This walkthrough concerns the DUF2513 domain-containing protein from Yersiniaceae, the target, and a small two-helix protein designed to bind it, the binder.

Target sequence: MSNIDKFNEFAGRVFGILYEEFPIPTNINVGDILGDPDLYNTTGIPPEMADDADIAGYTVVWLRQSGYLDMLNQDISLNEFYNVVLTAKGLEVLKAIPDSLTPRSSPLGTQIADAVKSGAKETVSSLVNQALSTGIKLAASSVGIDI

Starting binder, the first baseline: SRRERRRREKELRLIAILITLHRRYIYYKEKYRESGNTDEELREILERLEETIEFYRRRLEELEAQ

Modelled complex:
Amino acid sequence: MSNIDKFNEFAGRVFGILYEEFPIPTNINVGDILGDPDLYNTTGIPPEMADDADIAGYTVVWLRQSGYLDMLNQDISLNEFYNVVLTAKGLEVLKAIPDSLTPRSSPLGTQIADAVKSGAKETVSSLVNQALSTGIKLAASSVGIDI
Amino acid sequence: SRRERRRREKELRLIAILITLHRRYIYYKEKYRESGNTDEELREILERLEETIEFYRRRLEELEAQ
């Protein structure tokens, strides 16, 4: 499974958690992102998941740097992120109703959360790609690129 | 340099992970001793922590040898 495939899955989990919690800031650890919070909370990240945990941590950092979420602080290990909440850009992207891939009455954030819960990884990846594409379009519009 | 900063960040992350794992090991070791060294769930947690600590210790050693 490629790094971009892992990024899509992990970003989907982050988006799903944050959308359902919005506007309440919430703590996220890499166990939440990997789908195994009980293991993280007891033994940490075992050797067989160490590479995935690295990608999961950098996924959160990338989403913050790209303007989708804010946080109060992060642990030096990149395993824990404190008081994470969607930005206005992140919320706007996830409130969008996609035209062709999902029910017309359901926002993208709801569909991502549902797809994550059902384990539909290809659906999560498609929806995350839509969210990020929308975010790029919103950034371009705010700078006024209309030649 | 950016390469030197990146390596330093990786070192600090591994050290932070090891500190957390050692604190958990001490916590669960004390709980295991309080059970008379007989609680199988705690023994399994301790074994997983030992393996995990050794893995990250080796990762840190490998990074420092570069």
């Amino acid at each position: 499974m490629s790094n971009i495939d892992k990024f899509n899955e992990f970003a989907g989990r982050v988006f799903g958690i944050l959308y359902e919690e919005f506007p309440i800031p919430t703590n996220i650890n890499v166990g939440d992102i990997l789908g195994d919070p009980d293991l993280y909370n007891t033994t940490g990240i075992p050797p067989e998941m160490a590479d995935d945990a690295d990608i999961a941590g950098y996924t959160v950092v990338w989403l913050r740097q790209s303007g989708y979420l804010d946080m109060l602080n992060q642990d030096i290990s990149l395993n824990e992120f404190y008081n994470v909440v969607l930005t206005a850009k992140g919320l706007e992207v996830l409130k969008a109703i996609p035209d062709s891939l999902t029910p017309r009455s359901s926002p993208l954030g709801t569909q991502i959360a549902d797809a994550v819960k059902s384990g539909a990884k290809e659906t999560v990846s498609s929806l995350v790609n839509q969210a990020l594409s929308t975010g790029i379009k919103l950034a371009a519009s705010s700078v006024g690129i209309d030649i | 340099s950016r390469r030197e900063r990146r390596r330093r960040e990786k070192e600090l992350r591994l050290i932070a992970i090891l500190i957390t794992l050692h604190r958990r090991y001490i916590y669960y070791k004390e709980k295991y001793r309080e059970s008379g060294n007989t609680d199988e769930e705690l023994r399994e947690i301790l074994e997983r922590l030992e393996e995990t600590i050794e893995f990250y210790r080796r990762r840190l050693e490998e990074l420092e040898a570069q």

Every structure here, and every verdict on binding, comes from computation; nothing has been measured.

## Round 1: Ala16Leu, Leu49Tyr, Tyr56Ile

What are Ala16Leu on helix 1 and Leu49Tyr and Tyr56Ile on helix 2 likely to do to binding, made together? Likely diminish it, by prediction, so the baseline stays. There, Ala16 rests against the target's Ile76 and Ser77, Leu49 touches its Thr43, and Tyr56 hydrogen-bonds to the backbone of its Ile45. The variant has no reliably predicted placement, so its new contacts can't be read. One sure chemical change is that isoleucine's side chain cannot make Tyr56's hydrogen bond, but the three mutations can't be separated.

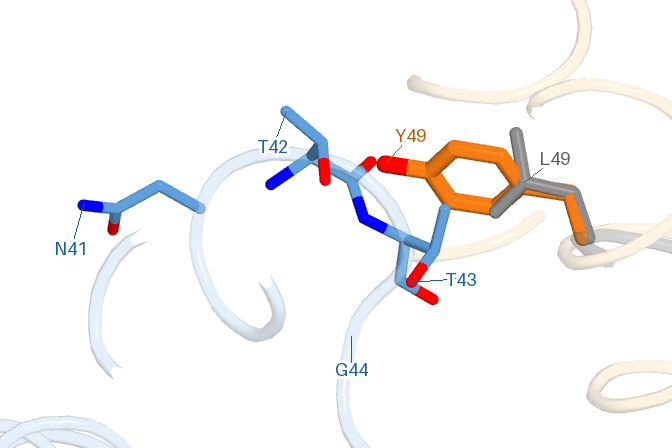
Close-up of Leu49Tyr, with the variant laid onto the baseline's pose: old side chain gray, new one orange, and the target's Asn41, Thr42, Thr43 and Gly44 blue. The close-ups each come from a single predicted structure, whose polar contacts are dashed; a bond that most other predictions lack is treated as absent in the text.

## Round 2: Arg24Lys, Thr52Asn

Can you tell whether the variant with Arg24Lys (helix 1) and Thr52Asn (helix 2) gains or loses affinity relative to the baseline? It gains affinity, according to the model, and becomes the new baseline. Lys24 keeps Arg24's hydrogen bond to the backbone of the target's Tyr40. At position 52, threonine only grazes the target, while asparagine hydrogen-bonds to the backbone of Thr43. That added polar contact may account for the gain, though the pair is tested only together.

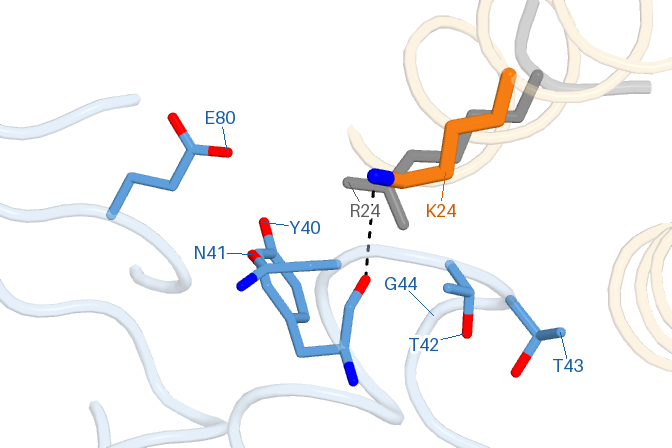
Close-up of Arg24Lys, with the target's Tyr40, Asn41, Thr42, Thr43, Gly44 and Glu80.

## Round 3: Leu49Tyr, Phe55Leu

Describe the change in predicted affinity resulting from Leu49Tyr plus Phe55Leu, both on helix 2. Predicted affinity falls, and by a lot; the baseline stands. Before the change, Leu49 lies against the target's Thr43, and Phe55 against its Pro47 and Ala50. Afterwards the model offers no dependable arrangement. Leucine lacks phenylalanine's aromatic ring, which may weaken the contact with Pro47, but Leu49Tyr could equally be to blame.

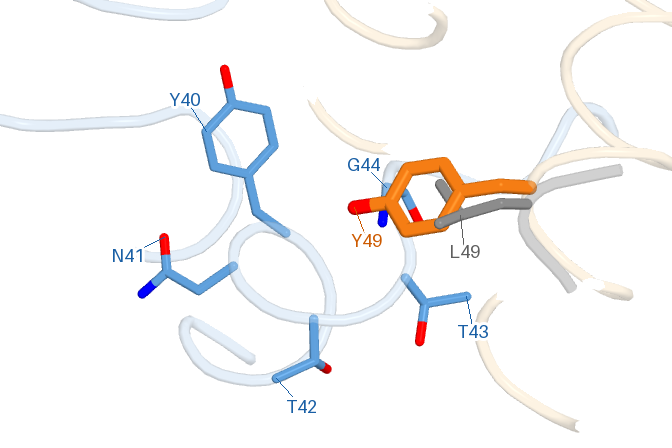
Close-up of Leu49Tyr, with the target's Tyr40, Asn41, Thr42, Thr43 and Gly44.

## Round 4: Phe55Ile, Arg59Lys

How would you tag the variant carrying Phe55Ile and Arg59Lys, two helix 2 mutations: better, worse or tie? Worse, by prediction, and it is set aside. Ile55 still meets the target's Pro47 but loses Ala50. Arg59 forms a salt bridge with the target's Asp51; Lys59 keeps the positive charge yet only skims Pro47. Asn52 and Tyr56 pick up contacts with Pro47, while Ile17 lets go of Ser77. The lost charge pairing is a plausible cause, but so is the smaller side chain at 55.

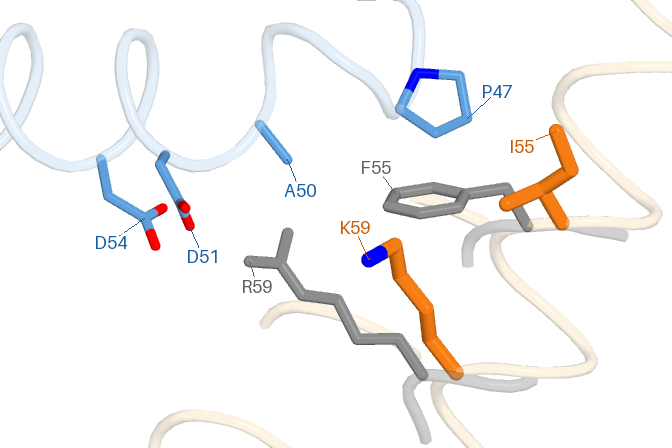
Close-up of Phe55Ile and Arg59Lys, with the target's Pro47, Ala50, Asp51 and Asp54.

## Round 5: Leu12Asn, Ile45Glu, Asn52Ala

What is the trio of Leu12Asn on helix 1 and Ile45Glu and Asn52Ala on helix 2 likely to do to binding? Likely diminish it, with a large predicted drop; the baseline is kept. In it, Leu12 makes slight contact with the target's Ile76, Ile45 sits against Thr43, and Asn52 hydrogen-bonds to Thr43's backbone. The variant's own contacts are too uncertain to describe. Alanine can't replace asparagine's side-chain hydrogen bond, and glutamate puts a charge where a greasy residue was; either may contribute.

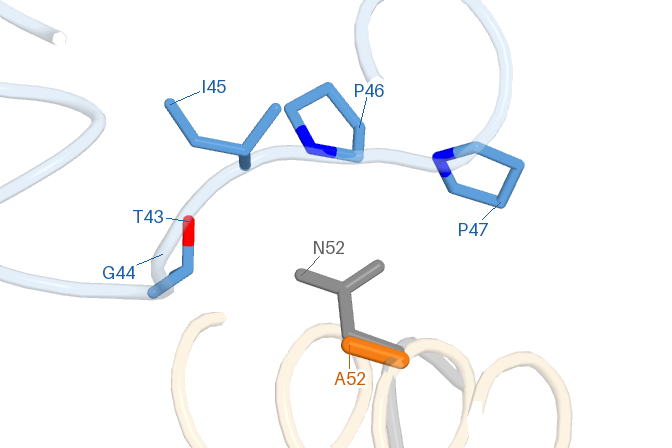
Close-up of Asn52Ala, with the variant laid onto the baseline's pose and the target's Thr43, Gly44, Ile45, Pro46 and Pro47.

## Round 6: Arg48Tyr

Does the Arg48Tyr variant, a single mutation on helix 2, gain or lose affinity relative to the baseline? It loses a great deal, the model predicts, and goes no further. Arg48 touches the target's Thr43; with tyrosine there, no trustworthy binding position emerges. Because nothing else changes, the fall belongs to this mutation. A bulky, rigid ring may simply suit this spot poorly, though the contacts can't confirm it.

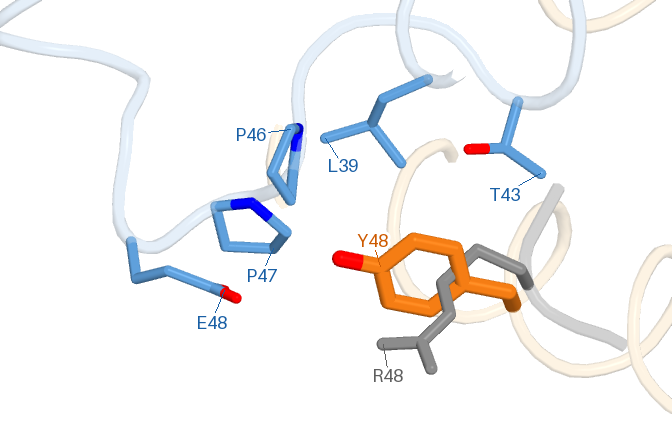
Close-up of Arg48Tyr, with the target's Leu39, Thr43, Pro46, Pro47 and Glu48.

## Round 7: Arg48Tyr, Leu49Ile

Describe the change in predicted affinity when Arg48Tyr is joined by its helix 2 neighbor Leu49Ile. Predicted affinity falls far below the baseline, which remains in place. Both original residues touch the target's Thr43, and the model can't place the variant with confidence. Since Arg48Tyr is predicted to be very harmful alone, it may explain this result by itself. What Leu49Ile adds, for good or ill, stays hidden.

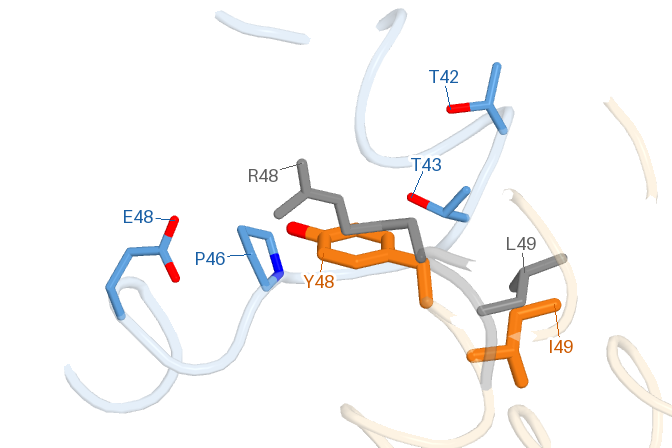
Close-up of Arg48Tyr and Leu49Ile, with the target's Thr42, Thr43, Pro46 and Glu48.

## Round 8: Ile17Ser, Leu49His

Better, worse or tie: which tag fits Ile17Ser on helix 1 combined with Leu49His on helix 2? Worse, and by a wide predicted margin, so the baseline holds. Ile17 rests on the target's Ser77 and Leu49 on its Thr43. No firm picture of the variant's interface is available. Both mutations swap a greasy side chain for a more polar one, which may cost nonpolar contact, but their effects can't be told apart.

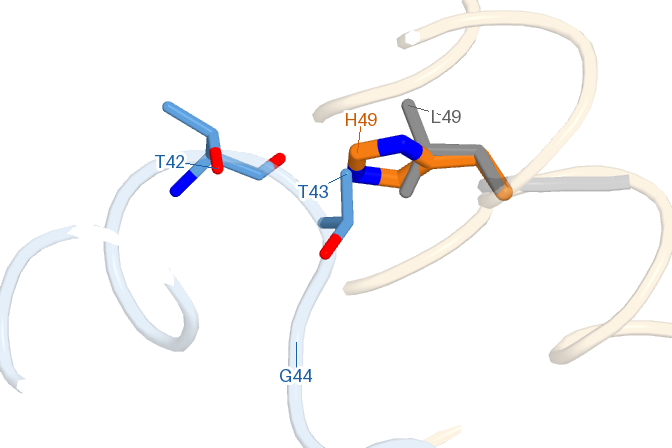
Close-up of Leu49His, with the variant laid onto the baseline's pose and the target's Thr42, Thr43 and Gly44.

## Round 9: Thr20Asn

What is Thr20Asn, alone on helix 1, likely to do to binding? Likely enhance it, by prediction, and the variant becomes the baseline. Thr20 has no lasting contact with the target, whereas Asn20 hydrogen-bonds to its Asp75. Nearby, Lys24 gives up its hydrogen bond to Tyr40's backbone and lies against Asn41 instead. The new polar contact with Asp75 is the likeliest reason for the gain, which this single mutation can claim.

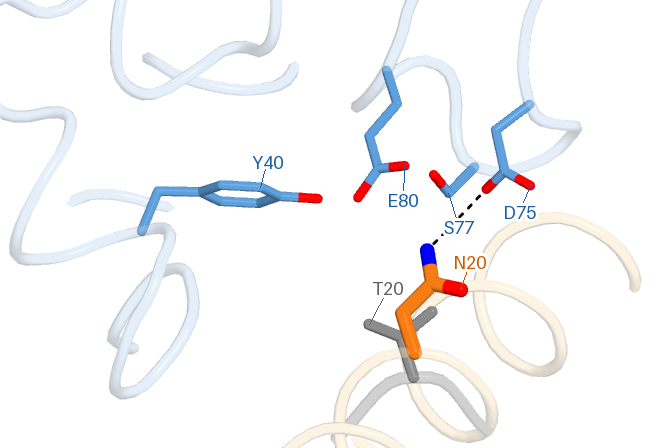
Close-up of Thr20Asn, with the target's Tyr40, Asp75, Ser77 and Glu80.

## Round 10: Tyr28Phe, Ser35Ala, Arg48Gly

Would you expect the variant with Tyr28Phe and Ser35Ala on helix 1 and Arg48Gly on helix 2 to gain or lose affinity relative to the baseline? It gains affinity, the model says, and is carried forward. Tyr28 hydrogen-bonds to the backbone of the target's Asn41 and touches Thr42; Phe28 keeps only the Thr42 contact. Position 35 has no steady contact either way, and Gly48 hardly reaches Thr43, which Arg48 touched. Contacts shrink overall, so they don't explain the gain, and no single mutation can be credited.

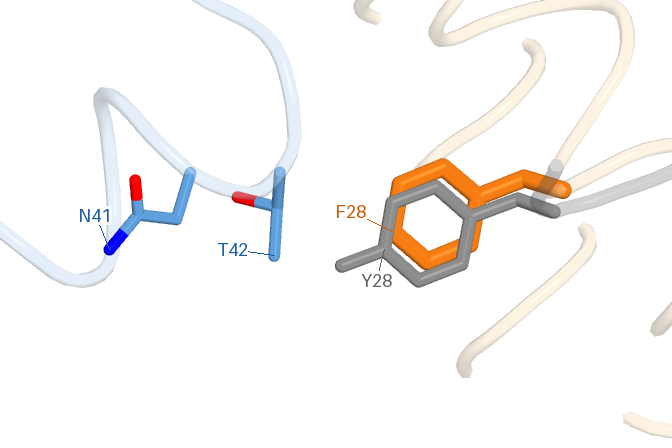
Close-up of Tyr28Phe, with the target's Asn41 and Thr42.

## Round 11: Leu49Ser, Arg59Val

Describe the change in predicted affinity resulting from Leu49Ser and Arg59Val, both on helix 2. Predicted affinity falls sharply, and the baseline stays. Leu49 sits against the target's Thr43, while Arg59 forms salt bridges with Asp51 and Asp54. Where the altered side chains end up is unclear. Valine has no charge to offer those two acidic residues, a likely handicap, though Leu49Ser may share the blame.

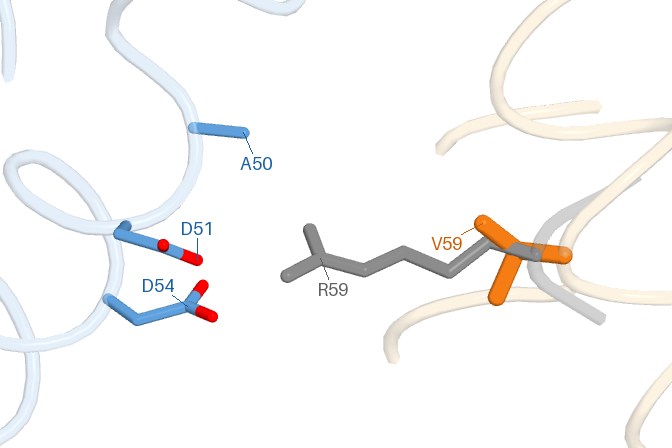
Close-up of Arg59Val, with the variant laid onto the baseline's pose and the target's Ala50, Asp51 and Asp54.

## Round 12: Ile17Tyr, Lys24Ile, Leu49Glu

Which tag suits Ile17Tyr and Lys24Ile on helix 1 together with Leu49Glu on helix 2: better, worse or tie? Worse, with a large predicted loss; the variant is dropped. In the baseline, Ile17 touches the target's Ser77, Lys24 its Asn41 and Leu49 its Thr43. The model commits to no clear interface for the variant. Glutamate places a charge where leucine offers a nonpolar surface, which may hurt, but three simultaneous changes leave the cause open.

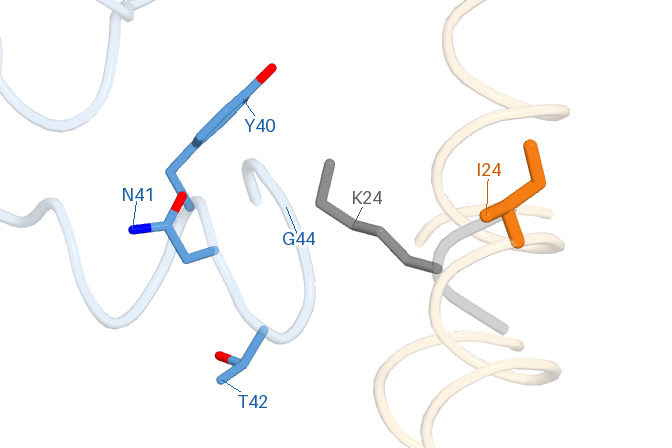
Close-up of Lys24Ile, with the variant laid onto the baseline's pose and the target's Tyr40, Asn41, Thr42 and Gly44.

## Round 13: Leu12Met, Asn52Leu

What are Leu12Met on helix 1 and Asn52Leu on helix 2 likely to do to binding as a pair? Likely diminish it, and strongly, by prediction; the baseline is unchanged. Leu12 has only a faint contact with the target's Ile76, while Asn52 hydrogen-bonds to Thr43's backbone. The variant's contacts can't be trusted enough to list. Leucine's side chain can't form that hydrogen bond, a reasonable suspect, although Leu12Met isn't ruled out.

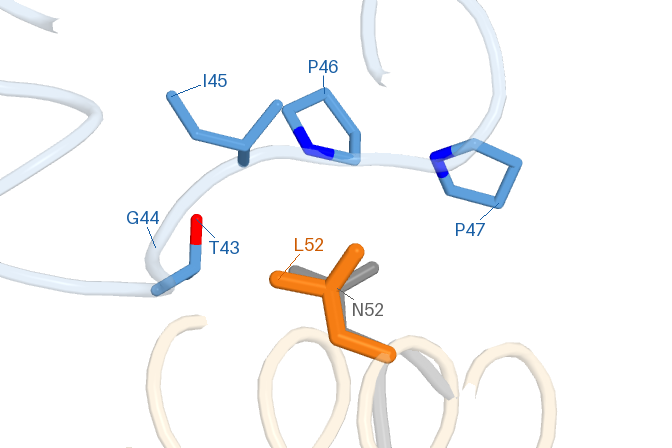
Close-up of Asn52Leu, with the variant laid onto the baseline's pose and the target's Thr43, Gly44, Ile45, Pro46 and Pro47.

## Round 14: Leu49Arg, Arg59Met

Does the variant with Leu49Arg and Arg59Met, both on helix 2, gain or lose affinity relative to the baseline? It loses much of it, the model predicts, and the baseline survives. Leu49 meets the target's Thr43, and Arg59 pairs with Asp51 and Asp54. The new arrangement is left unresolved. Methionine removes the positive charge facing those acidic residues, which may matter, but Leu49Arg changes at the same time.

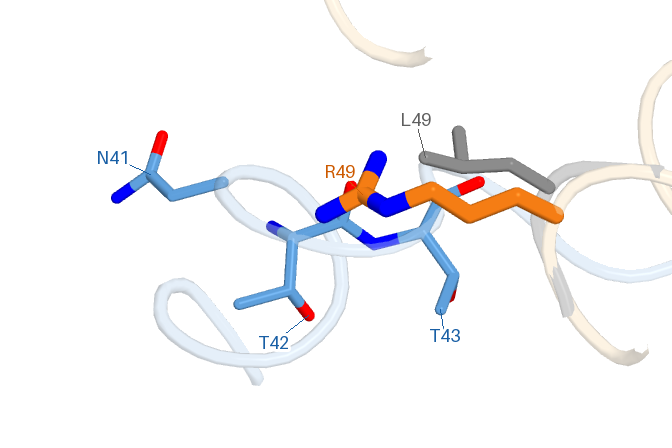
Close-up of Leu49Arg, with the variant laid onto the baseline's pose and the target's Asn41, Thr42 and Thr43.

## Round 15: Arg13Lys, Phe28Trp, Phe55Met

Describe the change in predicted affinity resulting from Arg13Lys and Phe28Trp on helix 1 with Phe55Met on helix 2. Predicted affinity falls, and the baseline remains. Lys13 keeps Arg13's salt bridge with the target's Asp54 and its contact with Ser77, but loses Tyr58, Leu78 and a hydrogen bond to Ser77's backbone. Trp28 keeps Thr42 and gains a hydrogen bond to Asn41's backbone. Met55 retains Pro47 but not Ala50. Elsewhere, Lys24 and Asn52 gain contacts, while Arg59 loses its salt bridge with Asp51. The lost contacts may outweigh the gains; which mutation matters most is unknown.

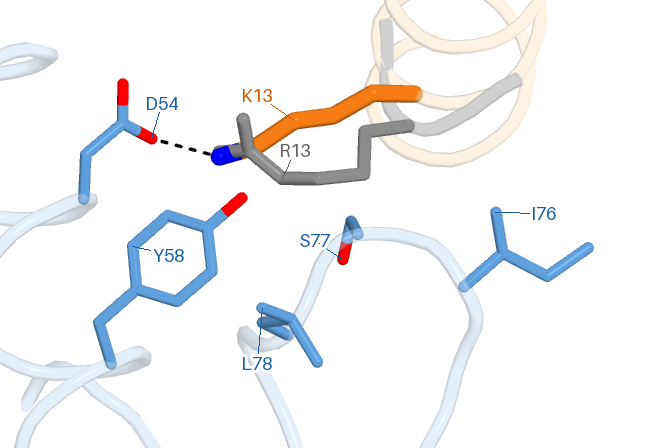
Close-up of Arg13Lys, with the target's Asp54, Tyr58, Ile76, Ser77 and Leu78.

## Round 16: Lys24Ala, Ile45Tyr

How would you tag Lys24Ala on helix 1 plus Ile45Tyr on helix 2: better, worse or tie? Worse, by a large predicted margin, and the baseline continues. There, Lys24 touches the target's Asn41 and Ile45 its Thr42. In the variant the binder is modelled in a different place, with Ala24 against Phe22 and Tyr45 against Leu91 and Lys95. The original site may no longer hold the binder well, but neither mutation can be singled out.

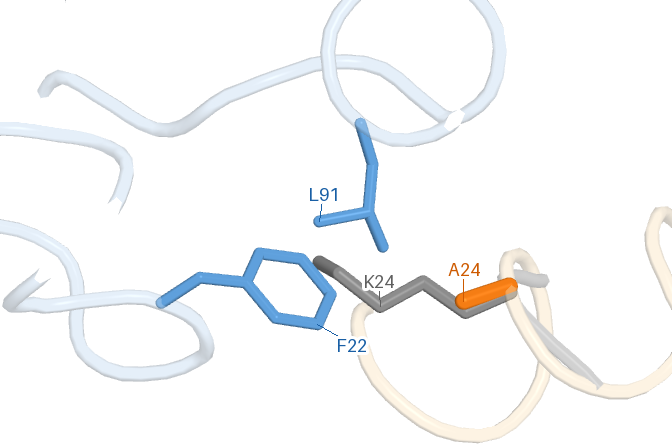
Close-up of Lys24Ala, with the old binder laid onto the new pose and the target's Phe22 and Leu91.

## Round 17: Ala16Val, Asn52Lys

What is Ala16Val on helix 1, paired with Asn52Lys on helix 2, likely to do to binding? Likely diminish it, and heavily, by prediction; the baseline is retained. Ala16 fits against the target's Ile76 and Ser77, and Asn52 hydrogen-bonds to Thr43's backbone. What replaces those contacts is uncertain. Valine is bulkier than alanine, and lysine is longer than asparagine and charged, so either may fit badly.

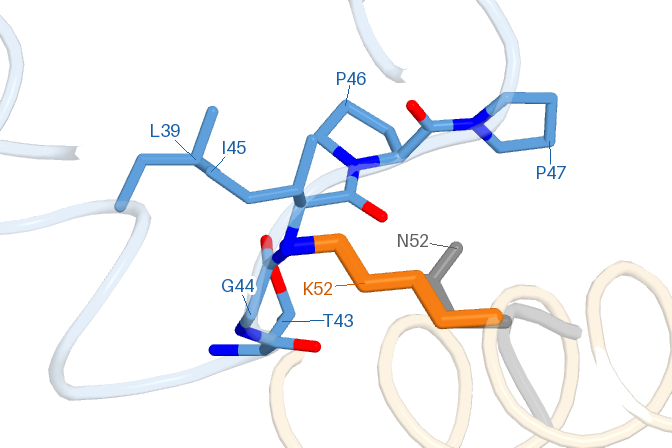
Close-up of Asn52Lys, with the variant laid onto the baseline's pose and the target's Leu39, Thr43, Gly44, Ile45, Pro46 and Pro47.

## Round 18: Glu51Tyr, Ile53Met

Does the variant with Glu51Tyr and Ile53Met, both on helix 2, gain or lose affinity relative to the baseline? It gains affinity, according to the model, and replaces the baseline. Glu51 has no steady contact, while Tyr51 lies against the target's Pro47. Position 53 stays out of steady contact before and after. Asn52 also reaches Pro46, though Arg13 loses its hydrogen bond to Ser77's backbone. Tyrosine's aromatic ring against proline is a likely source of the gain, but the mutations aren't tested apart.

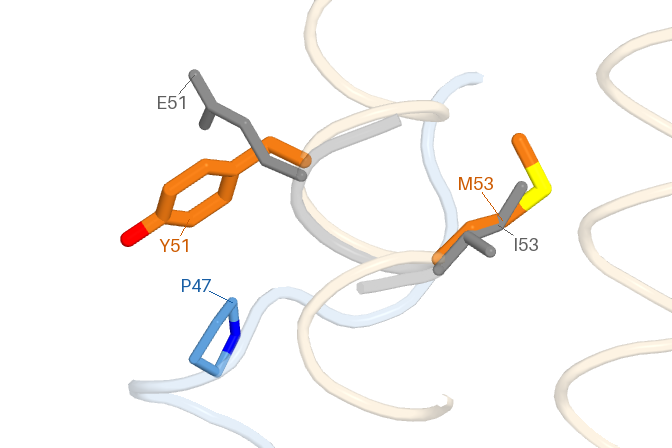
Close-up of Glu51Tyr and Ile53Met, with the target's Pro47.

## What this target wants from a binder

The last variant is the best of the series, with predicted affinity far above the starting design's.

Final binder: SRRERRRREKELRLIAILINLHRKYIYFKEKYREAGNTDEELREILEGLEYNMEFYRRRLEELEAQ

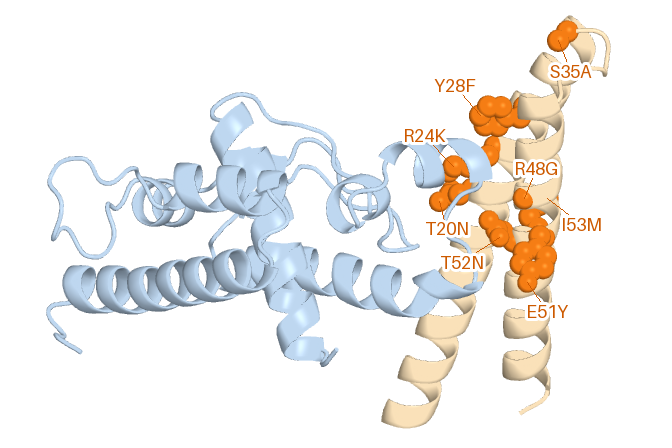
The whole final complex, with the target pale blue, the binder pale orange, and the side chains that differ from the start shown as orange spheres.

On helix 1, the predictions favor asparagine at 20, facing the target's Asp75, the clearest gain because it is tested alone. They also favor keeping arginine at 13, near Asp54, small alanine at 16, against Ile76 and Ser77, and isoleucine at 17. Lysine at 24 and phenylalanine at 28 both belong to the best design, though their separate effects are unproven.

On helix 2, leucine at 49 looks worth keeping: every variant that replaces it is predicted to be worse, always alongside another mutation. Asparagine at 52 suits Thr43's backbone, and alanine, leucine and lysine there all appear in losing combinations. Phenylalanine at 55 and tyrosine at 51 offer aromatic surface to Pro47, while isoleucine at 45 and tyrosine at 56 are best left alone. Arginine at 59 suits the acidic Asp51 and Asp54; lysine, valine and methionine all accompany losses.

The firmest warning is against tyrosine at 48, predicted to be very harmful by itself, whereas glycine is tolerated within a winning combination. Beyond that, the predictions favor avoiding charged or polar replacements at 49 and uncharged ones at 59, with the doubt that comes from mutations tested together.